A tryptophan on one of the target's strands marks this site on the DUF4015 domain-containing protein from Evtepia, next to an exposed strand edge and a short helix. The binder was an 84-residue minibinder. All structures and effects described here were computed, by predicting each complex and assessing its interface, and none was measured.

Target sequence: MKTADGALGYVSALPLAADAGASSGDPDRNEVLRALNDTPGLYTVAQVSCLRDSALVREEPGLSLHRVSGSPWLDESRQGWLDPAQPQVQSYLIGLCRELAQLGFDEILLTDCGFPTQGDLDSLRAVEEKEETLETFCRQLQGALADTPVTLSVMGQRDSVTADPVSGQTTALLATFGRVWTQAEDQEALAAFDPVVLPAVS

Starting binder: MPDFLVVRLRIDDGGRLYIAPPGMTYTDPDDDGTEIFLEFPPDMSAEEVAEILKEILRIFGVELDEEIEEAIEAIVDVFREVRR

Predicted starting complex, target first:
């Protein structure tokens, strides 16, 4: 329901979504989504590209991860990445997830929930305490959704099982989510979580 | 653990809906669509899944033509195979 370009699959009431041009232009979209989510016997999961968001980086470059040179850091696909320590990033993603809960989704899946692991990482300004920063962000988001029936889940990355994860994801952090999803190539590394496995993109 | 099967819905920026069976997608890696995943109860029959997928298409205002019905049948066939 949110892409790495920052485009939303629904009509958002958040001012920052409007300023970034992220909100859906279809005035009927939210009613269609509510009808989908009210379908008996169906369990619905809204996918959200969490910290990867080019539209928000263009609108508010100060919210991005930065190059050592001071400009926003872009990955190999030219997508911008948000700094989870920024209060405005935190409030934006909390707001989006609360709107998705109100649309009646049963689960929200956070993809790109961590620091970049690919691209020109040598040009990325060093982030101290990645694991603590990411844990603080994720717990804040979990706390902000605790009054909703929504399950918050995460796409786990294989580096989370390493001693110093480049993503900042740890197995302890992944265990705090309702469930873990994984890409097909990562399923063996994360097998202990019994993850929902997504196929490779063809 | 329940044998839930995941079906992918993608909605592009033009509002067009795409449905993919478990293990497949209809878009390339650089797609511009938002995604919803659907999970079906393990005791739901493939025929019931097909009827729900048709209802989803009706909710999105998509007309059922031969191409769409073939796509639904492909999803249902994957569902039968995985549940056996």
């Amino acid at each position: 329901m949110k892409t790495a370009d920052g485009a939303l699959g629904y009509v958002s009431a958040l001012p920052l979504a409007a300023d970034a041009g992220a909100s859906s232009g279809d005035p009927d979209r939210n009613e269609v989504l509510r009808a989908l989510n009210d379908t008996p016997g169906l369990y619905t999961v809204a996918q959200v590209s969490c910290l990867r968001d080019s539209a928000l980086v263009r609108e508010e470059p100060g919210l991005s991860l930065h190059r050592v040179s001071g400009s926003p850091w872009l990955d190999e696909s030219r997508q911008g990445w948000l700094d989870p320590a920024q209060p405005q990033v935190q409030s934006y993603l909390i707001g989006l997830c609360r709107e998705l809960a109100q649309l009646g989704f049963d689960e929200i899946l956070l993809t790109d929930c961590g620091f970049p692991t690919q691209g020109d990482l040598d040009s990325l300004r060093a982030v101290e305490e990645k694991e603590e920063t990411l844990e603080t962000f994720c717990r804040q988001l979990q706390g902000a959704l605790a009054d909703t029936p929504v399950t918050l889940s995460v796409m786990g990355q294989r580096d989370s099982v390493t001693a110093d994860p480049v993503s900042g994801q740890t197995t302890a952090l992944l265990a705090t989510f309702g469930r873990v999803w994984t890409q097909a190539e990562d399923q063996e590394a994360l097998a202990a979580f019994d993850p929902v496995v997504l196929p490779a993109v063809s | 653990m329940p044998d839930f099967l995941v079906v992918r819905l993608r909605i592009d920026d033009g509002g067009r809906l795409y449905i993919a069976p478990p293990g497949m997608t209809y878009t390339d890696p650089d797609d511009d669509g938002t995604e919803i995943f659907l999970e079906f109860p393990p005791d739901m029959s493939a025929e019931e899944v097909a009827e729900i997928l048709k209802e989803i298409l009706r909710i999105f205002g998509v007309e059922l033509d031969e191409e769409i019905e073939e796509a639904i049948e492909a999803i249902v066939d994957v569902f039968r195979e995985v549940r056996r």

At the start, the binder's third strand paired with the target's backbone at Tyr43, Val45 and Gln47, and binder Phe37 rested against target Trp181. The binder's first helix lay on target Val32, Ala35 and Leu36. Each variant carried three binder substitutions and was compared with the reference, the best design up to that point.

The first variant had valine in place of Leu9, aspartate in place of Gly23 and leucine in place of Ile59. Predicted affinity fell. Leu59 kept target Val32 and Ala35 and added Leu36, but the shorter Val9 no longer brushed that leucine, and binder Ile56 lost target Leu42. Looser nonpolar packing may have outweighed the gain.

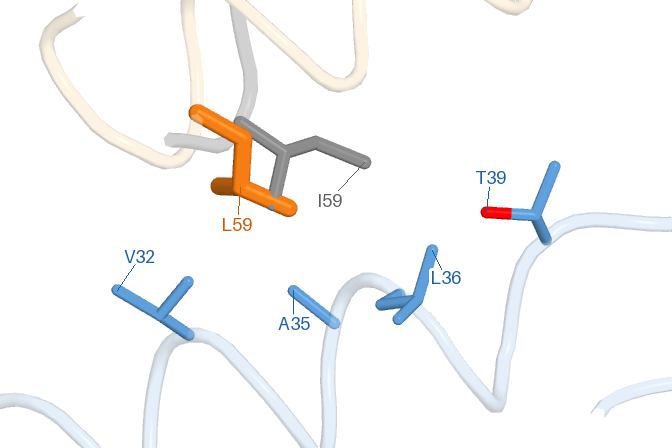
Leucine in place of Ile59 beside target Val32, Ala35 and Leu36, with the old side chain gray, the new one orange and target residues blue. Only one of the repeated predictions is pictured each time, with dashes for its possible hydrogen bonds; only those that persist from model to model count as bonds in the text.

With isoleucine in place of Val6, tyrosine in place of Asp28 and lysine in place of Phe37, the modelled interface deteriorated sharply. Phe37 had filled a pocket formed by target Val45, Gln47, Leu109, Trp181 and Leu198. Lysine reached the same residues and hydrogen-bonded to Gln47, but a charge probably suits this largely nonpolar pocket poorly. Ile6 stayed on target Trp181, and position 28 remained out of contact.

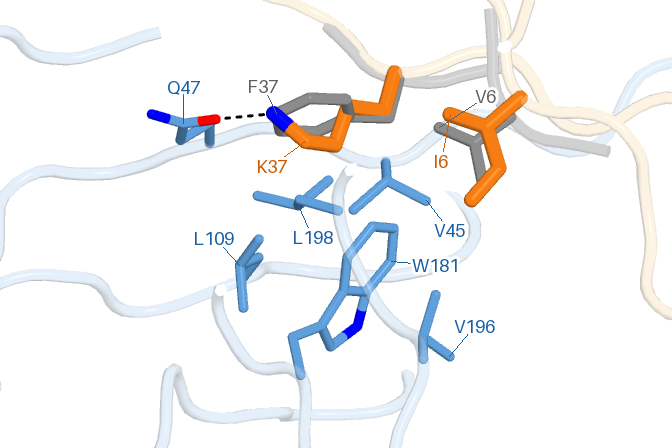
Lysine in place of Phe37 and isoleucine in place of Val6, with target Val45, Gln47 and Trp181.

Phenylalanine in place of both Pro29 and Glu39, with tyrosine in place of Met44, lowered predicted affinity. Phe39 exchanged a salt bridge to target Arg179 for packing on Val45 and Trp181. Its ring may have crowded binder Phe37, which lost target Leu109. Phe29 reached target Val201, while Tyr44 only grazed target Gly41, where methionine had packed.

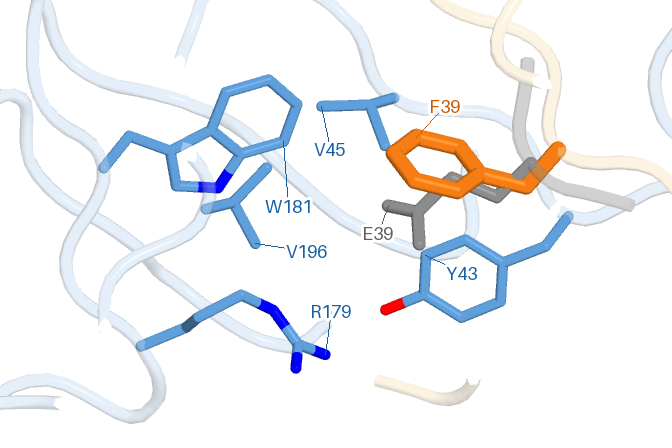
Phenylalanine in place of Glu39, with target Tyr43, Val45, Arg179 and Trp181.

Next came glutamine in place of Pro29, tryptophan in place of Glu35 and valine in place of Ile36. The modelled interface deteriorated severely, and the binder could not be placed reliably. Glu35 had paired with the target's backbone and Ile36 had packed on target Met1, Leu36 and Phe105, so a disturbed strand is a plausible cause.

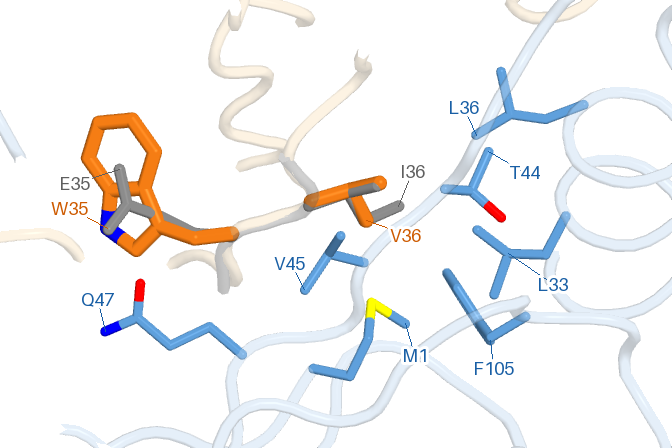
Valine in place of Ile36 and tryptophan in place of Glu35, with target Met1, Leu36, Gln47 and Phe105.

Histidine in place of both Pro2 and Thr34, with leucine in place of Glu39, raised predicted affinity, and this variant became the reference. Threonine had touched only target Met1 and Gly9. His34 also packed on Lys2, Thr3, Ala7 and Leu8 of that loop, and hydrogen-bonded to the backbone of Ala7 and Gly9. Leu39 gave up the salt bridge, but covered target Val45 and Trp181 and removed a negative charge near target Glu107. Either substitution could explain the gain; His2 merely brushed target Asp194.

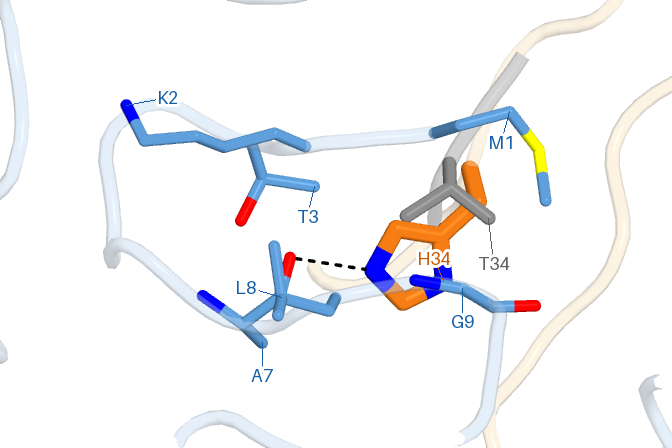
Histidine in place of Thr34, with target Met1, Lys2, Thr3, Ala7, Leu8 and Gly9.

Predicted affinity fell steeply with glutamate in place of Asp12, lysine in place of Leu38 and phenylalanine in place of Ile59. No dependable placement emerged. Leu38 had packed on target Leu42 and Ile59 on the target helix, so charge at one nonpolar contact or bulk at the other may have been responsible.

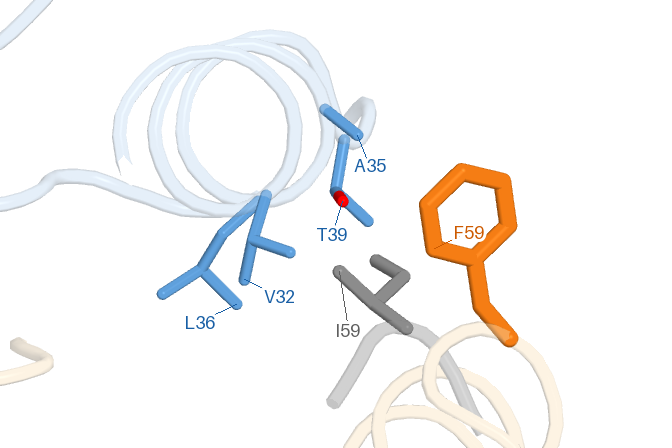
Phenylalanine in place of Ile59, with target Val32, Ala35 and Leu36.

Aspartate in place of Glu35, methionine in place of Leu39 and leucine in place of Phe40 left predicted affinity about level, and the reference stayed. Asp35 preserved the backbone pairing. Met39 covered the same residues as leucine, plus target Arg179. Binder positions 38 and 40 loosened on target Leu42 while Ile52 moved onto it, perhaps compensating.

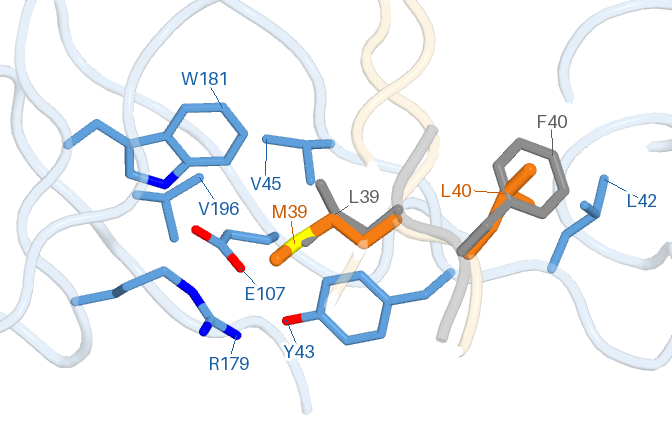
Methionine in place of Leu39 and leucine in place of Phe40, with target Leu42, Tyr43, Val45 and Trp181.

Another variant combined histidine in place of Phe4, glutamate in place of Asp30 and asparagine in place of Glu35. The modelled interface was essentially unchanged, and none was kept. Asn35 lost the backbone bond to target Met1 but added a hydrogen bond to Gln47. Glu30 bonded to target Ser77, and position 4 lost a marginal contact.

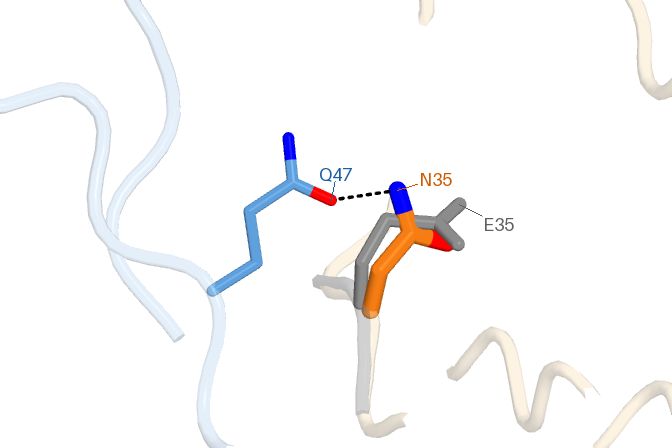
Asparagine in place of Glu35, with target Gln47.

The modelled interface deteriorated with isoleucine in place of both Gly14 and Phe37, and serine in place of Glu35. Ser35 kept glutamate's contacts and Ile14 made none. Ile37 no longer reached target Gln47 or Leu109, suggesting that a smaller side chain underfills the pocket even when it is nonpolar.

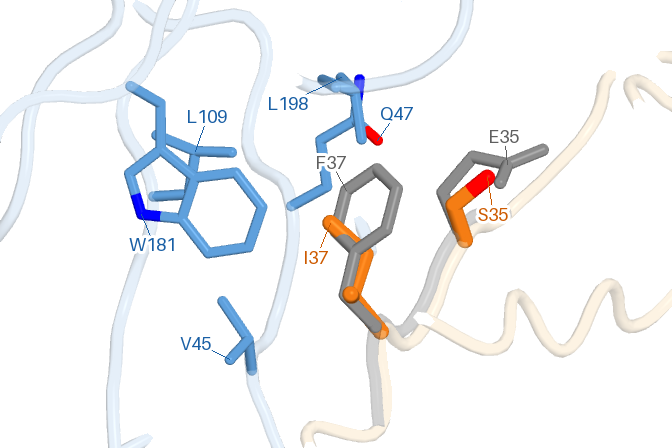
Isoleucine in place of Phe37 and serine in place of Glu35, with target Gln47, Leu109 and Trp181.

Lysine in place of Thr25, tryptophan in place of His34 and glutamine in place of Met44 made little difference to predicted affinity, so the reference stood. Trp34 covered the same target loop residues as histidine and kept the bond to Ala7, though not to Gly9. Either ring appeared to fit. Lys25 packed more closely on target Val201, and Gln44 lost a faint contact.

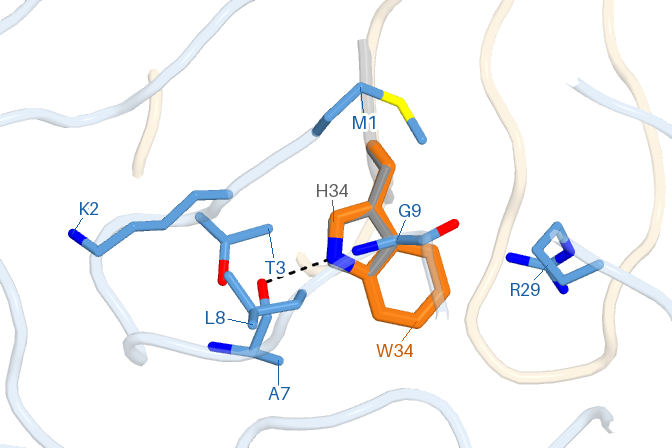
Tryptophan in place of His34, with target Met1, Ala7, Leu8 and Gly9.

With lysine in place of Ile36, glutamate in place of Phe37 and histidine in place of Phe40, predicted affinity dropped heavily. The binder's position became uncertain. All three original side chains had packed on nonpolar target residues, and burying charged or polar groups there would probably be costly.

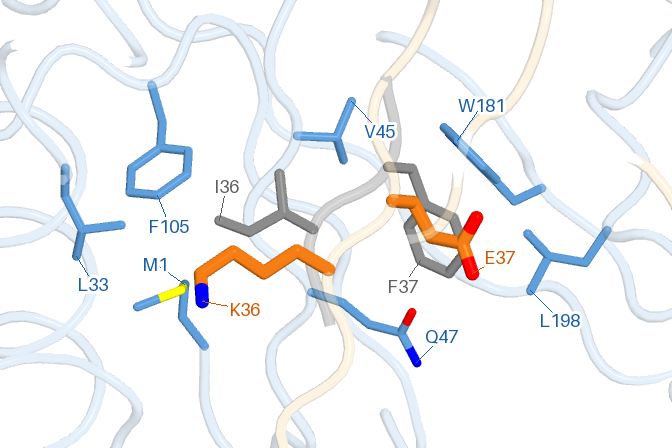
Glutamate in place of Phe37 and lysine in place of Ile36, with target Val45, Phe105 and Trp181.

Tryptophan in place of Thr25, glycine in place of Glu55 and serine in place of Ile59 lowered predicted affinity. Trp25 packed on target Pro199 and Val201, but Ser59 lost all of isoleucine's contacts with the target helix. That loss probably mattered more, and glycine may also have destabilized the binder's helix.

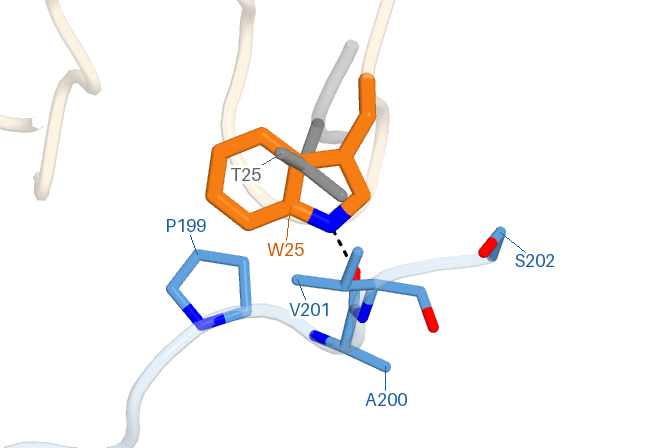
Tryptophan in place of Thr25, with target Pro199 and Val201.

A variant with leucine in place of both His34 and Ile36, and histidine in place of Ile59, showed a large fall in predicted affinity. Leu34 lost both of histidine's hydrogen bonds and half the loop residues it had covered, while His59 left the target helix. Position 36 kept its packing, but binder Glu35 lost its backbone bond to target Gln47. Several anchors thus seemed to weaken together.

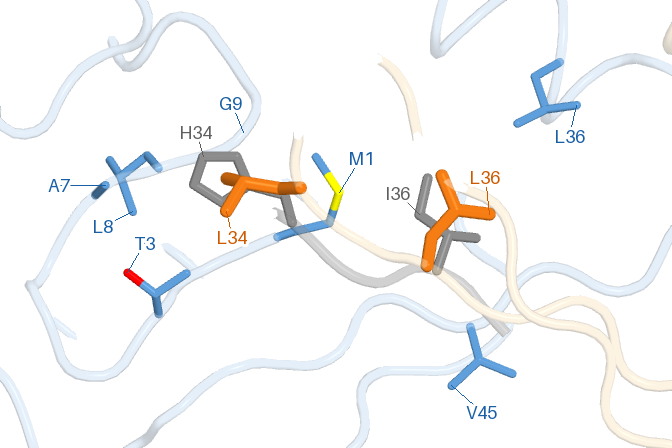
Leucine in place of His34 and Ile36, with target Met1, Ala7, Gly9 and Leu36.

The modelled interface deteriorated markedly with glutamate in place of Leu9, asparagine in place of Asp12 and glutamine in place of Glu35. Glu9 gained a salt bridge to target Arg29, Asn12 lost a light touch there, and Gln35 dropped the backbone bond to target Met1, as asparagine had without harm. These contacts do not explain so large an effect. Leu9 may have supported the binder's own core.

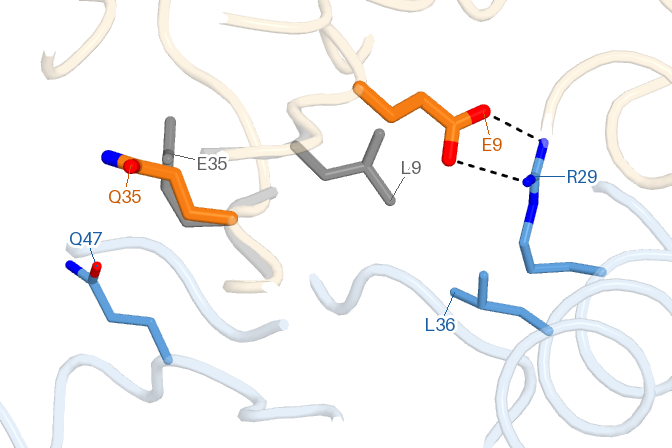
Glutamine in place of Glu35 and glutamate in place of Leu9, with target Arg29, Leu36 and Gln47.

Proline in place of Asp30, lysine in place of Glu35 and tyrosine in place of Phe37 improved the modelled interface, and all three were kept. Tyr37 retained every pocket contact and added a hydrogen bond to target Gln47. Lys35 stayed paired with Gln47 but not with target Met1. Pro30 made no steady contact, yet may have shaped its loop, since binder Tyr26 now bonded to the backbone of target Ala200. The credit could not be assigned to one substitution.

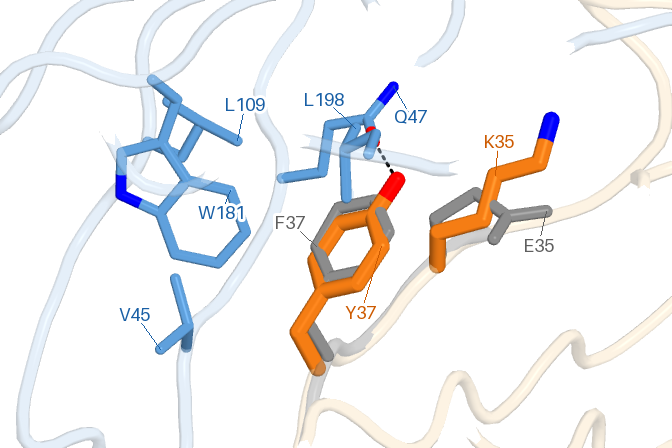
Tyrosine in place of Phe37 and lysine in place of Glu35, with target Val45, Gln47, Leu109, Trp181 and Leu198.

That variant was the best overall, carrying His2, Pro30, His34, Lys35, Tyr37 and Leu39. Its interface was confidently modelled, and its predicted affinity was far above that of the starting design.

Final binder: MHDFLVVRLRIDDGGRLYIAPPGMTYTDPPDDGHKIYLLFPPDMSAEEVAEILKEILRIFGVELDEEIEEAIEAIVDVFREVRR

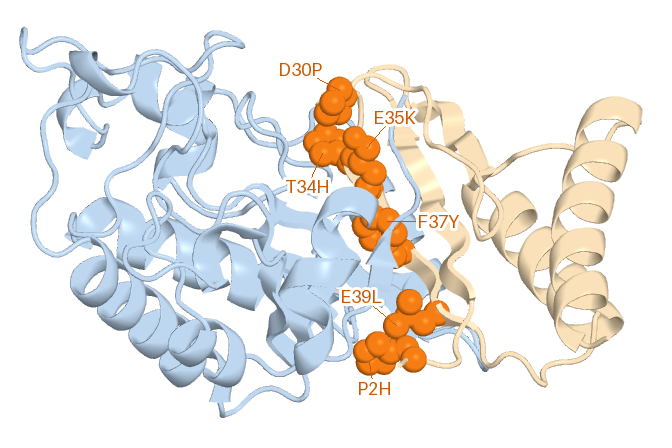
The final complex, with the target pale blue, the binder pale orange and side chains that differ from the start as orange spheres.

The predictions favored a binder strand paired with target Tyr43, Val45 and Gln47. On it, they favored an aromatic ring at binder position 37, ideally tyrosine, in the Trp181 pocket, and a hydrogen-bonding ring at 34 against the target's N-terminal loop. Leucine or methionine suited 39, and nonpolar side chains suited 36, 38 and 40, while 35 tolerated several polar ones. The best designs also kept Leu9 and Ile59 facing the target helix. The predictions argued against charge at 9 or 36 to 38, a smaller side chain at 37, and polar residues at 59, although each was tested only alongside other substitutions.